# Minibinder substitutions against kynurenine formamidase

The target was kynurenine formamidase from Geobacillus thermodenitrificans.

Target sequence: MMNPWIDISQRLDEHIPVWPGDTPFSYRTRWNKAESGSVNVGQITMSTHTGTHIDAPFHFDNEGKRVIDLDLNIYIGPARVIHLSNPKKIGIDELQTIDLHGVTRLLIYTGAWTNRTTFPETIPYIDPPLAPYLKKYGVRLIGIDLPSVDPLTSKQLPAHHELHRCGIHILEGLVLDHVSPGDYELAALPLPLVNADGSPVRAALRKMG

Starting binder sequence: MIAKITKKLKKSDGEEITAEFRVYKRNGVVTVNPEVVSGNYARSDFLLLLKVSKKIAKEFEKQ

In silico complex, binder last:
């Protein structure tokens, strides 16, 4: 019997918090079954960075790759979930007791954003020197339970840029409250958006047997 | 959606924006989603919109 997949995605409905000022999420039925004679067909409008999503380098770098150009193998495969207890920053010191050998995809539960009916005023951030530290262990993806890897007021986005320079891809907005630390199989494939700066994903974990 | 409120707001640099605040209520919980519909907006302006959103939410929670 295979272990079940655990959903680690935010629910997409009109109540999902978005970055204040950005495009709200909406779904509407474009054609209902009675009108079409057979089917309901909906229309979705949303920001590419709402809820559980990945960033493409183009998000913060005009010369960066778009979503379609990203290597799919980054977003599926073995991942390790770790828990930090309400950290102020996520740096080398905060991870010093974590065994990172063999970790390709690192998912971090901070617990700093658990009330997902509102956008947070402040969050912990990835300390930029963590990027080359993680690169040393072969990490290619970092996932967090936050809307950004940088401080929300940041204009220069030093964590985004340093992660990218180190070849570490970014998965944001995870729901990890119900997930214990340990090793899992991750599935978080982006949509094949040709020109896009980011993509919503249905992120899920399956416990490694 | 229980309301949509449009406001003209002044940023810290003196520039104006217009934002629409969409108000939702479910199980007694009010959420407010602002969207900038005109004017120059940067992500660093988010605290202005968040503060206004919280004030609006409080008003609807009193009703």
């Amino acid at each position: 019997m295979m272990n079940p997949w655990i959903d680690i995605s935010q629910r997409l409905d009109e109540h999902i918090p978005v970055w204040p000022g950005d495009t709200p999420f909406s779904y509407r039925t474009r054609w209902n079954k009675a009108e079409s004679g057979s089917v309901n067909v909906g229309q979705i409008t949303m920001s590419t960075h709402t809820g559980t999503h990945i960033d493409a380098p183009f998000h913060f770098d005009n010369e960066g790759k778009r979503v379609i150009d990203l290597d799919l193998n980054i977003y599926i495969g073995p991942a390790r979930v770790i828990h930090l207890s309400n950290p102020k920053k996520i740096g080398i010191d905060e991870l010093q007791t974590i065994d990172l050998h063999g970790v390709t995809r690192l998912l971090i539960y901070t617990g700093a954003w658990t009330n997902r009916t509102t956008f947070p005023e402040t969050i912990p951030y990835i300390d930029p020197p963590l990027a080359p530290y993680l690169k040393k262990y072969g990490v290619r993806l970092i996932g967090i339970d936050l809307p950004s890897v940088d401080p929300l007021t940041s204009k220069q986005l030093p964590a985004h840029h340093e992660l990218h320079r180190c070849g570490i891809h970014i998965l944001e907005g995870l729901v990890l409250d119900h997930v214990s630390p340990g090793d899992y199989e991750l599935a978080a494939l982006p949509l094949p958006l040709v020109n896009a700066d980011g993509s919503p994903v249905r992120a899920a974990l399956r416990k490694m047997g | 959606m229980i309301a949509k409120i449009t406001k003209k707001l002044k940023k810290s640099d003196g520039e104006e924006i217009t934002a629409e605040f969409r108000v939702y209520k479910r199980n007694g919980v009010v959420t407010v989603n602002p969207e900038v519909v005109s004017g120059n907006y940067a992500r660093s302006d988010f605290l202005l919109l968040l503060k206004v959103s919280k004030k609006i939410a409080k008003e609807f929670e009193k009703q």

Every structure and outcome described here was predicted by computation, and none was measured.

## The binder loop and strands near target Trp19 to Pro24

The first candidate, R43K, was predicted to bind worse than the starting design, which remained the parent sequence. Binder Arg43, in a loop, had rested against target Trp19, hydrogen-bonded to it through its own backbone and formed another hydrogen bond with target His59. With lysine, the binder could not be placed reliably. Since the charge was preserved, arginine's reach or its flat guanidinium group may have mattered.

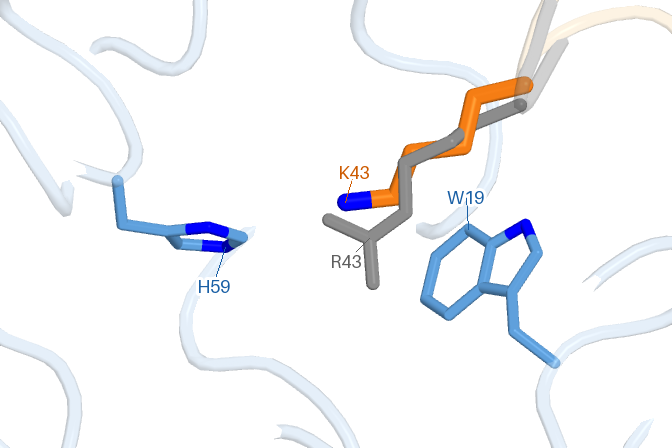
R43K is shown beside target Trp19 and His59, with the old side chain in gray, the new one in orange and target residues in blue. Dashes in these pictures mark polar contacts in a single prediction; some don't hold up in repeat predictions, and the text doesn't count them.

For Y24K+E35H+V36Y, predicted affinity decreased sharply. In the parent sequence, binder Tyr24 lay against target Glu14 and His15, binder Glu35 touched target Pro24, and binder Val36 shared a backbone hydrogen bond with target Gly21. A bulky tyrosine might have disturbed that pairing, but the modelled complex was too uncertain to single out any substitution.

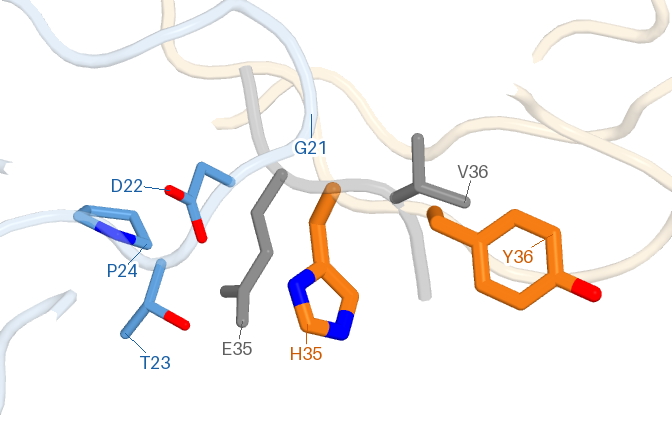
E35H and V36Y are shown with target Gly21, Asp22, Thr23 and Pro24.

Y41I+R43K+K54R was computed to be highly unfavorable. Binder Tyr41 had covered target Pro20 and Gly21 and hydrogen-bonded to the Pro20 backbone, which an isoleucine side chain cannot do. Lys54, on the binder helix, had formed a salt bridge with target Glu121. No dependable binding geometry emerged. R43K, already unfavorable alone, probably contributed.

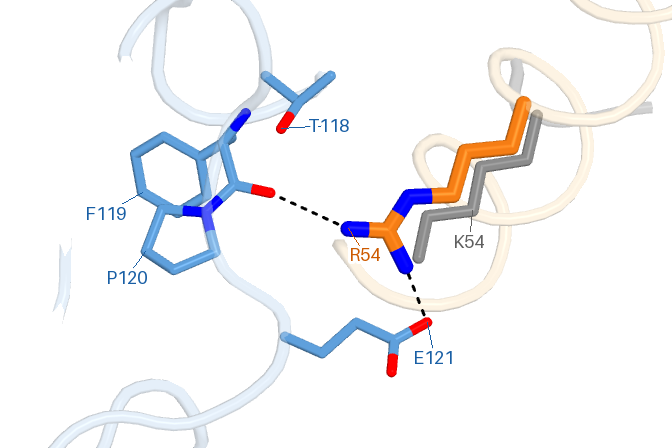
K54R is shown with target Thr118, Phe119, Pro120 and Glu121.

R22H left predicted affinity essentially unchanged and was not kept. On the binder's second strand, histidine leaned on target Pro24 as arginine had, suggesting that this contact did not need a full positive charge. Elsewhere, binder Asn33 gained hydrogen bonds to the backbone of target Ile16 and Val18, while binder Arg26 came near the similarly charged target Arg11.

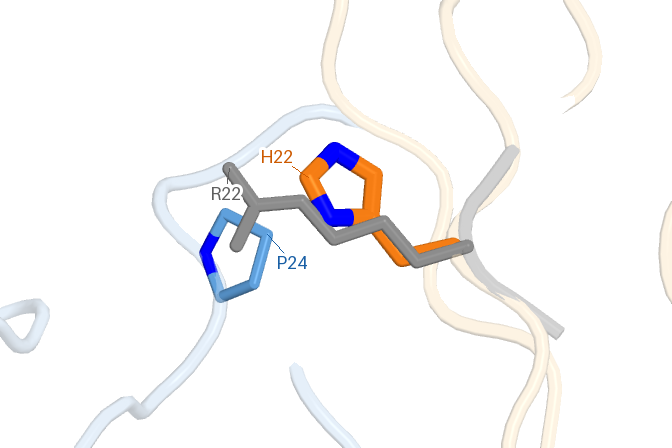
R22H is shown next to target Pro24.

## The helix against target Pro20 and the surrounding positions

The predicted effect of R22H+P34A+F46G was roughly neutral, so the parent sequence stood. Phe46, on the binder helix, had touched target Pro20, Phe119, Leu152 and Thr153, whereas glycine only grazed Pro20. Binder Ala34 lost proline's contact with target Pro20 but kept the backbone hydrogen bond with target Gly21, and binder His22 still met target Pro24. The aromatic ring appeared dispensable in this combination, despite its broad contacts.

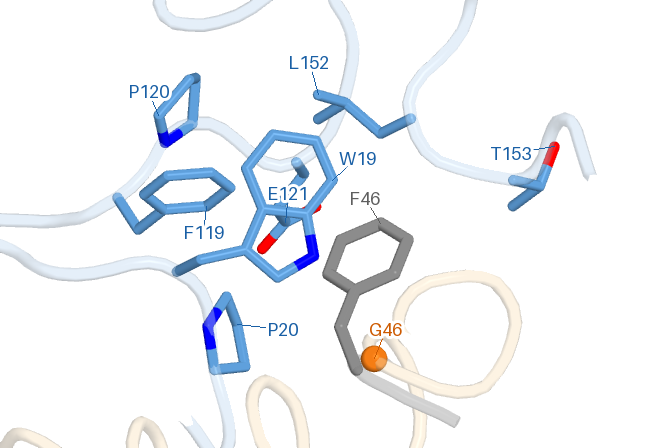
F46G is shown among target residues including Trp19, Pro20, Phe119, Leu152 and Thr153.

I17V+P34A+F46A was predicted to bind far better and became the parent sequence. Binder Ala46 sat against target Trp19 and Pro20, binder Ala34 stayed paired with target Gly21, and binder position 17 had no lasting target contact before or after. Binder Asn33 exchanged its hydrogen bond to the backbone of target Glu14 for bonds to those of Ile16 and Val18, while binder Thr31 lost its bond to target His15.

A methyl group at position 46 may have allowed a closer fit than phenylalanine while supporting the helix better than glycine. The substitutions arrived together, however, so none could be credited individually.

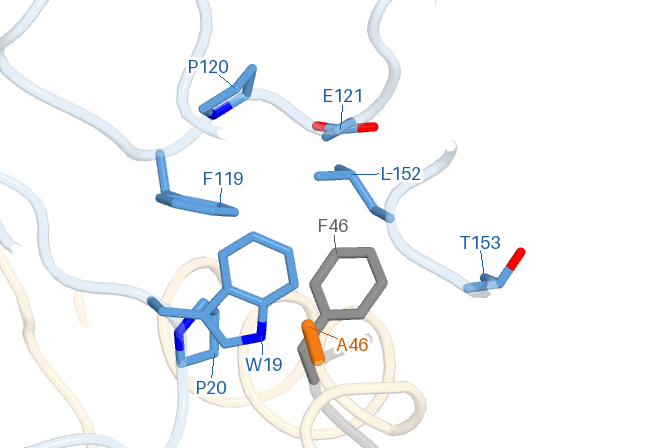
F46A is shown among target residues including Trp19, Pro20, Phe119, Leu152 and Thr153.

With R22H+Q63L, predicted affinity held about level, and neither substitution was retained. Binder His22 again preserved the contact with target Pro24, and binder Arg26 gained a hydrogen bond to target His15. The binder's last residue made no persistent target contact as either glutamine or leucine.

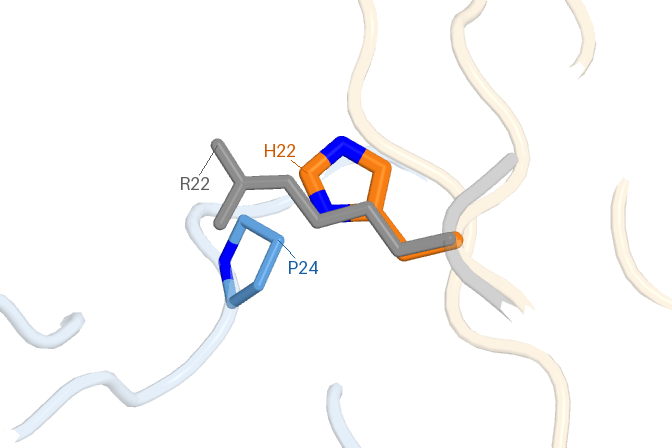
R22H is shown with target Pro24.

A19V+Y41F+A46S had a strongly negative predicted effect. Binder Phe41 touched target Pro20 as well as Gly21, binder Ser46 added a hydrogen bond to target Trp19, and binder position 19 remained outside the interface. Meanwhile, binder Arg43 lost its backbone bond to target Trp19 and its salt bridge with target Asp22, and binder Asn33 traded its bond to target Val18 for one to Glu14. These losses may have outweighed the local gains.

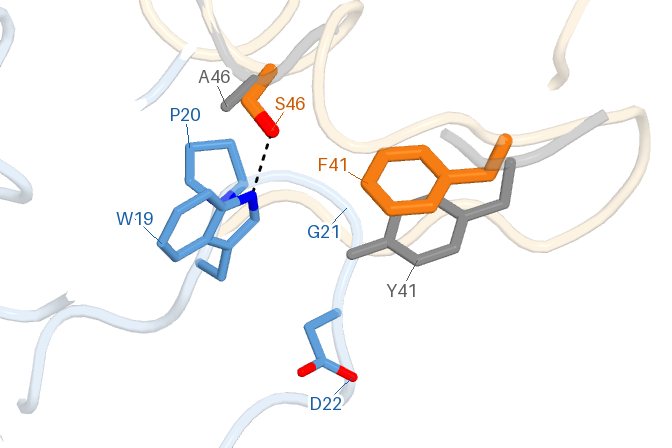
Y41F and A46S are shown with target Trp19, Pro20, Gly21 and Asp22.

## The sheet near target His15 and the binder loop

Predicted affinity decreased with A19V+V37I. Neither binder strand position held a stable target contact before or after. Even so, binder Arg26 lost its salt bridge with target Asp13 and its contact with target His15, and binder Val29 parted from target Thr117. The larger side chains may have shifted the sheet indirectly.

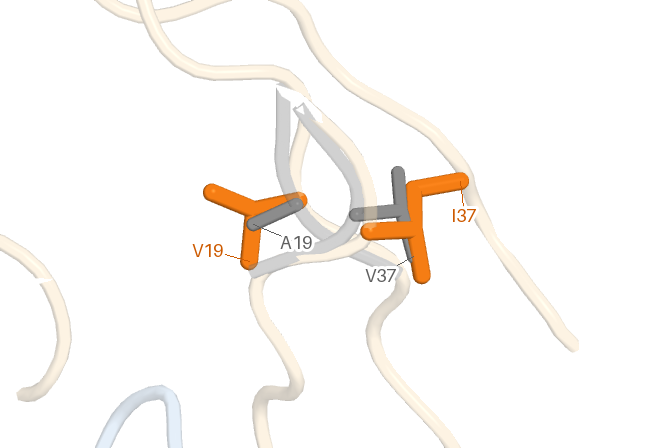
A19V and V37I are shown with no target residue close enough to be drawn.

R26D+T31Y+L49M was computed to be about neutral and was not adopted. Binder Asp26 gave up the salt bridge with target Asp13 but still touched target His15. Binder Tyr31 lay against target His15 and Thr117 without threonine's hydrogen bond to the Thr117 backbone, and binder Met49 took over leucine's contact with target Pro20. Either this edge was tolerant, or gains and losses cancelled.

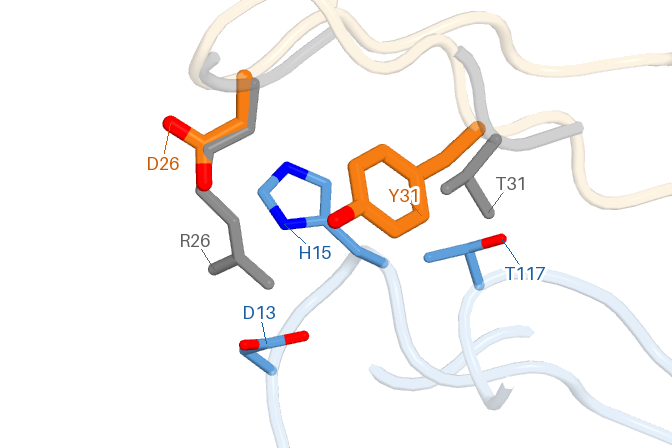
T31Y and R26D are shown with target Asp13, His15 and Thr117.

The candidate Y24N+S44V was predicted to bind slightly worse. Binder Asn24 lost tyrosine's contact with target His15 but hydrogen-bonded to the backbone of target Glu14. In the binder loop, Val44 touched target Thr153 and Lys155 as serine had, while nearby binder Leu47 lost contact with Thr153. A branched, nonpolar side chain may have suited these polar neighbors less well.

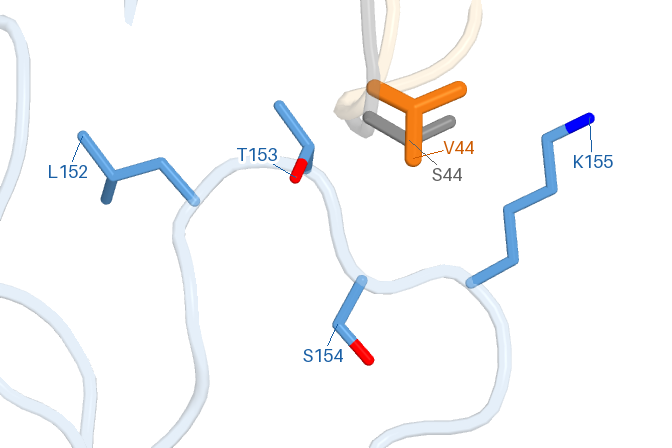
S44V is shown with target Leu152, Thr153, Ser154 and Lys155.

For K25L+R43F+L49M, the predicted effect was negative. Binder Phe43 kept the packing and backbone hydrogen bond with target Trp19, but placed an uncharged ring against target Asp22 where there had been a salt bridge. Binder position 25 lost a marginal contact with target His15, and binder Met49 still met target Pro20. The missing charge pair was a plausible cause, though it was not isolated and other strand contacts also disappeared.

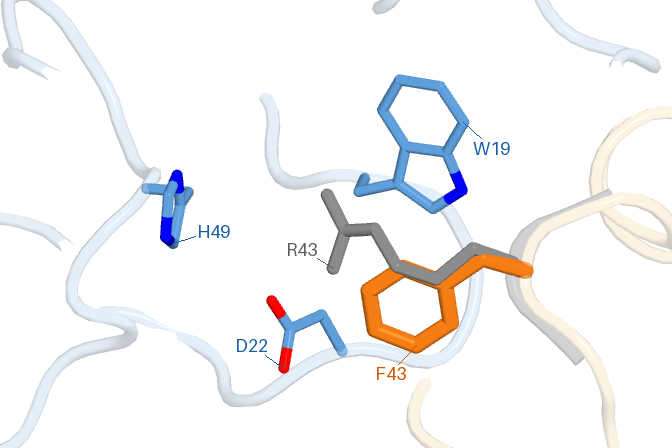
R43F is shown with target Trp19, Asp22 and His49.

## Strand and helix contacts along target Glu14 to Pro24

Predicted affinity increased with L9V+R22H, and both substitutions entered the parent sequence. Binder His22 rested on target Pro24 as arginine had, and position 9, on the binder's first strand, had no consistent target contact in either form. The contacts did not explain the gain. The earlier neutrality of R22H hinted at a role for L9V, but that substitution was never tried alone.

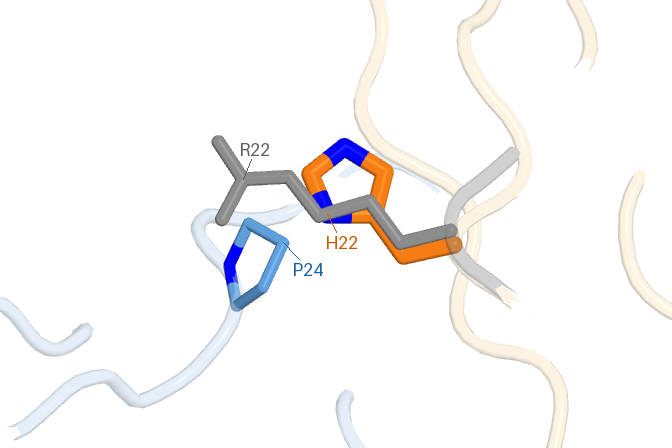
R22H is shown beside target Pro24.

S12D+A46S was computed to be very unfavorable. Binder loop position 12 stayed off the interface, and binder Ser46 touched target Trp19 and Pro20 as alanine had. Elsewhere, binder Val29, Thr31 and Tyr41 lost their packing against target Thr117, His15 and Pro20, respectively. Both candidates containing Ser46 fared much worse, with or without a hydrogen bond from it. This suggested that a hydroxyl was poorly suited to this largely nonpolar spot, although other substitutions accompanied it each time.

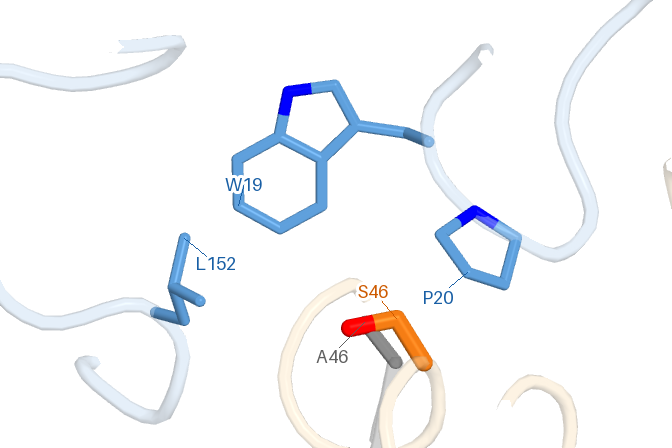
A46S is shown with target Trp19, Pro20 and Leu152.

Y24N alone was predicted to bind better and was carried forward. Binder Asn24 gave up the contact with target His15, stayed against target Glu14 and added a hydrogen bond to its backbone. Binder Thr31 also gained packing against target Thr117. A compact amide seemed to suit this stretch of backbone better than an aromatic ring. The result pointed to S44V as the liability in the earlier pairing, although the parent sequence had since changed.

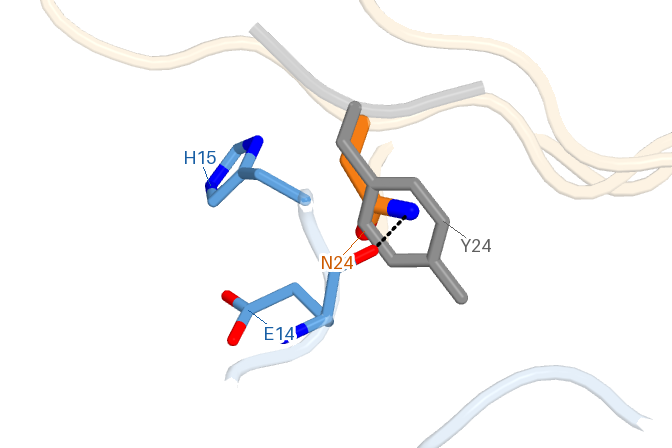
Y24N is shown with target Glu14 and His15.

## The whole interface

The best design overall carried L9V+I17V+R22H+Y24N+P34A+F46A. It was predicted to bind far better than the starting design, and its interface was modelled with confidence.

Final binder sequence: MIAKITKKVKKSDGEEVTAEFHVNKRNGVVTVNAEVVSGNYARSDALLLLKVSKKIAKEFEKQ

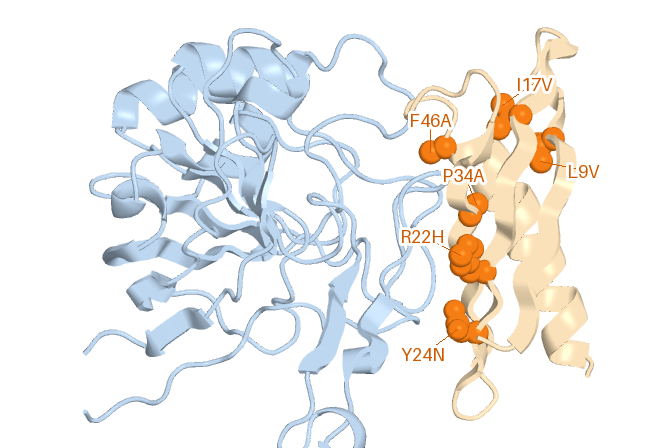
The final complex is shown with the target in pale blue, the binder in pale orange and the side chains that differ from the start as orange spheres.

The predictions favored a binder that engaged the backbone of the target loop from Glu14 to Gly21. Binder Asn24 and Asn33 supplied small amides for hydrogen bonds to target Glu14, Ile16 and Val18, while the backbones of binder Ala34 and Val36 paired with target Gly21. Around target Pro20, the favored binder combined a small nonpolar Ala46 with aromatic Tyr41 and aliphatic Leu49 and Leu50. Binder Arg43 provided both packing on target Trp19 and a charge partner for target Asp22, and binder Lys54 paired with target Glu121.

Binder position 22 accepted arginine or histidine, and positions 26, 31 and 49 tolerated a joint change. The predictions argued against replacing binder Arg43, even with lysine. With less certainty, because these changes came only in combinations, they also disfavored serine at binder position 46, valine at 44, replacement of Tyr41 and added bulk at 19, 36 or 37.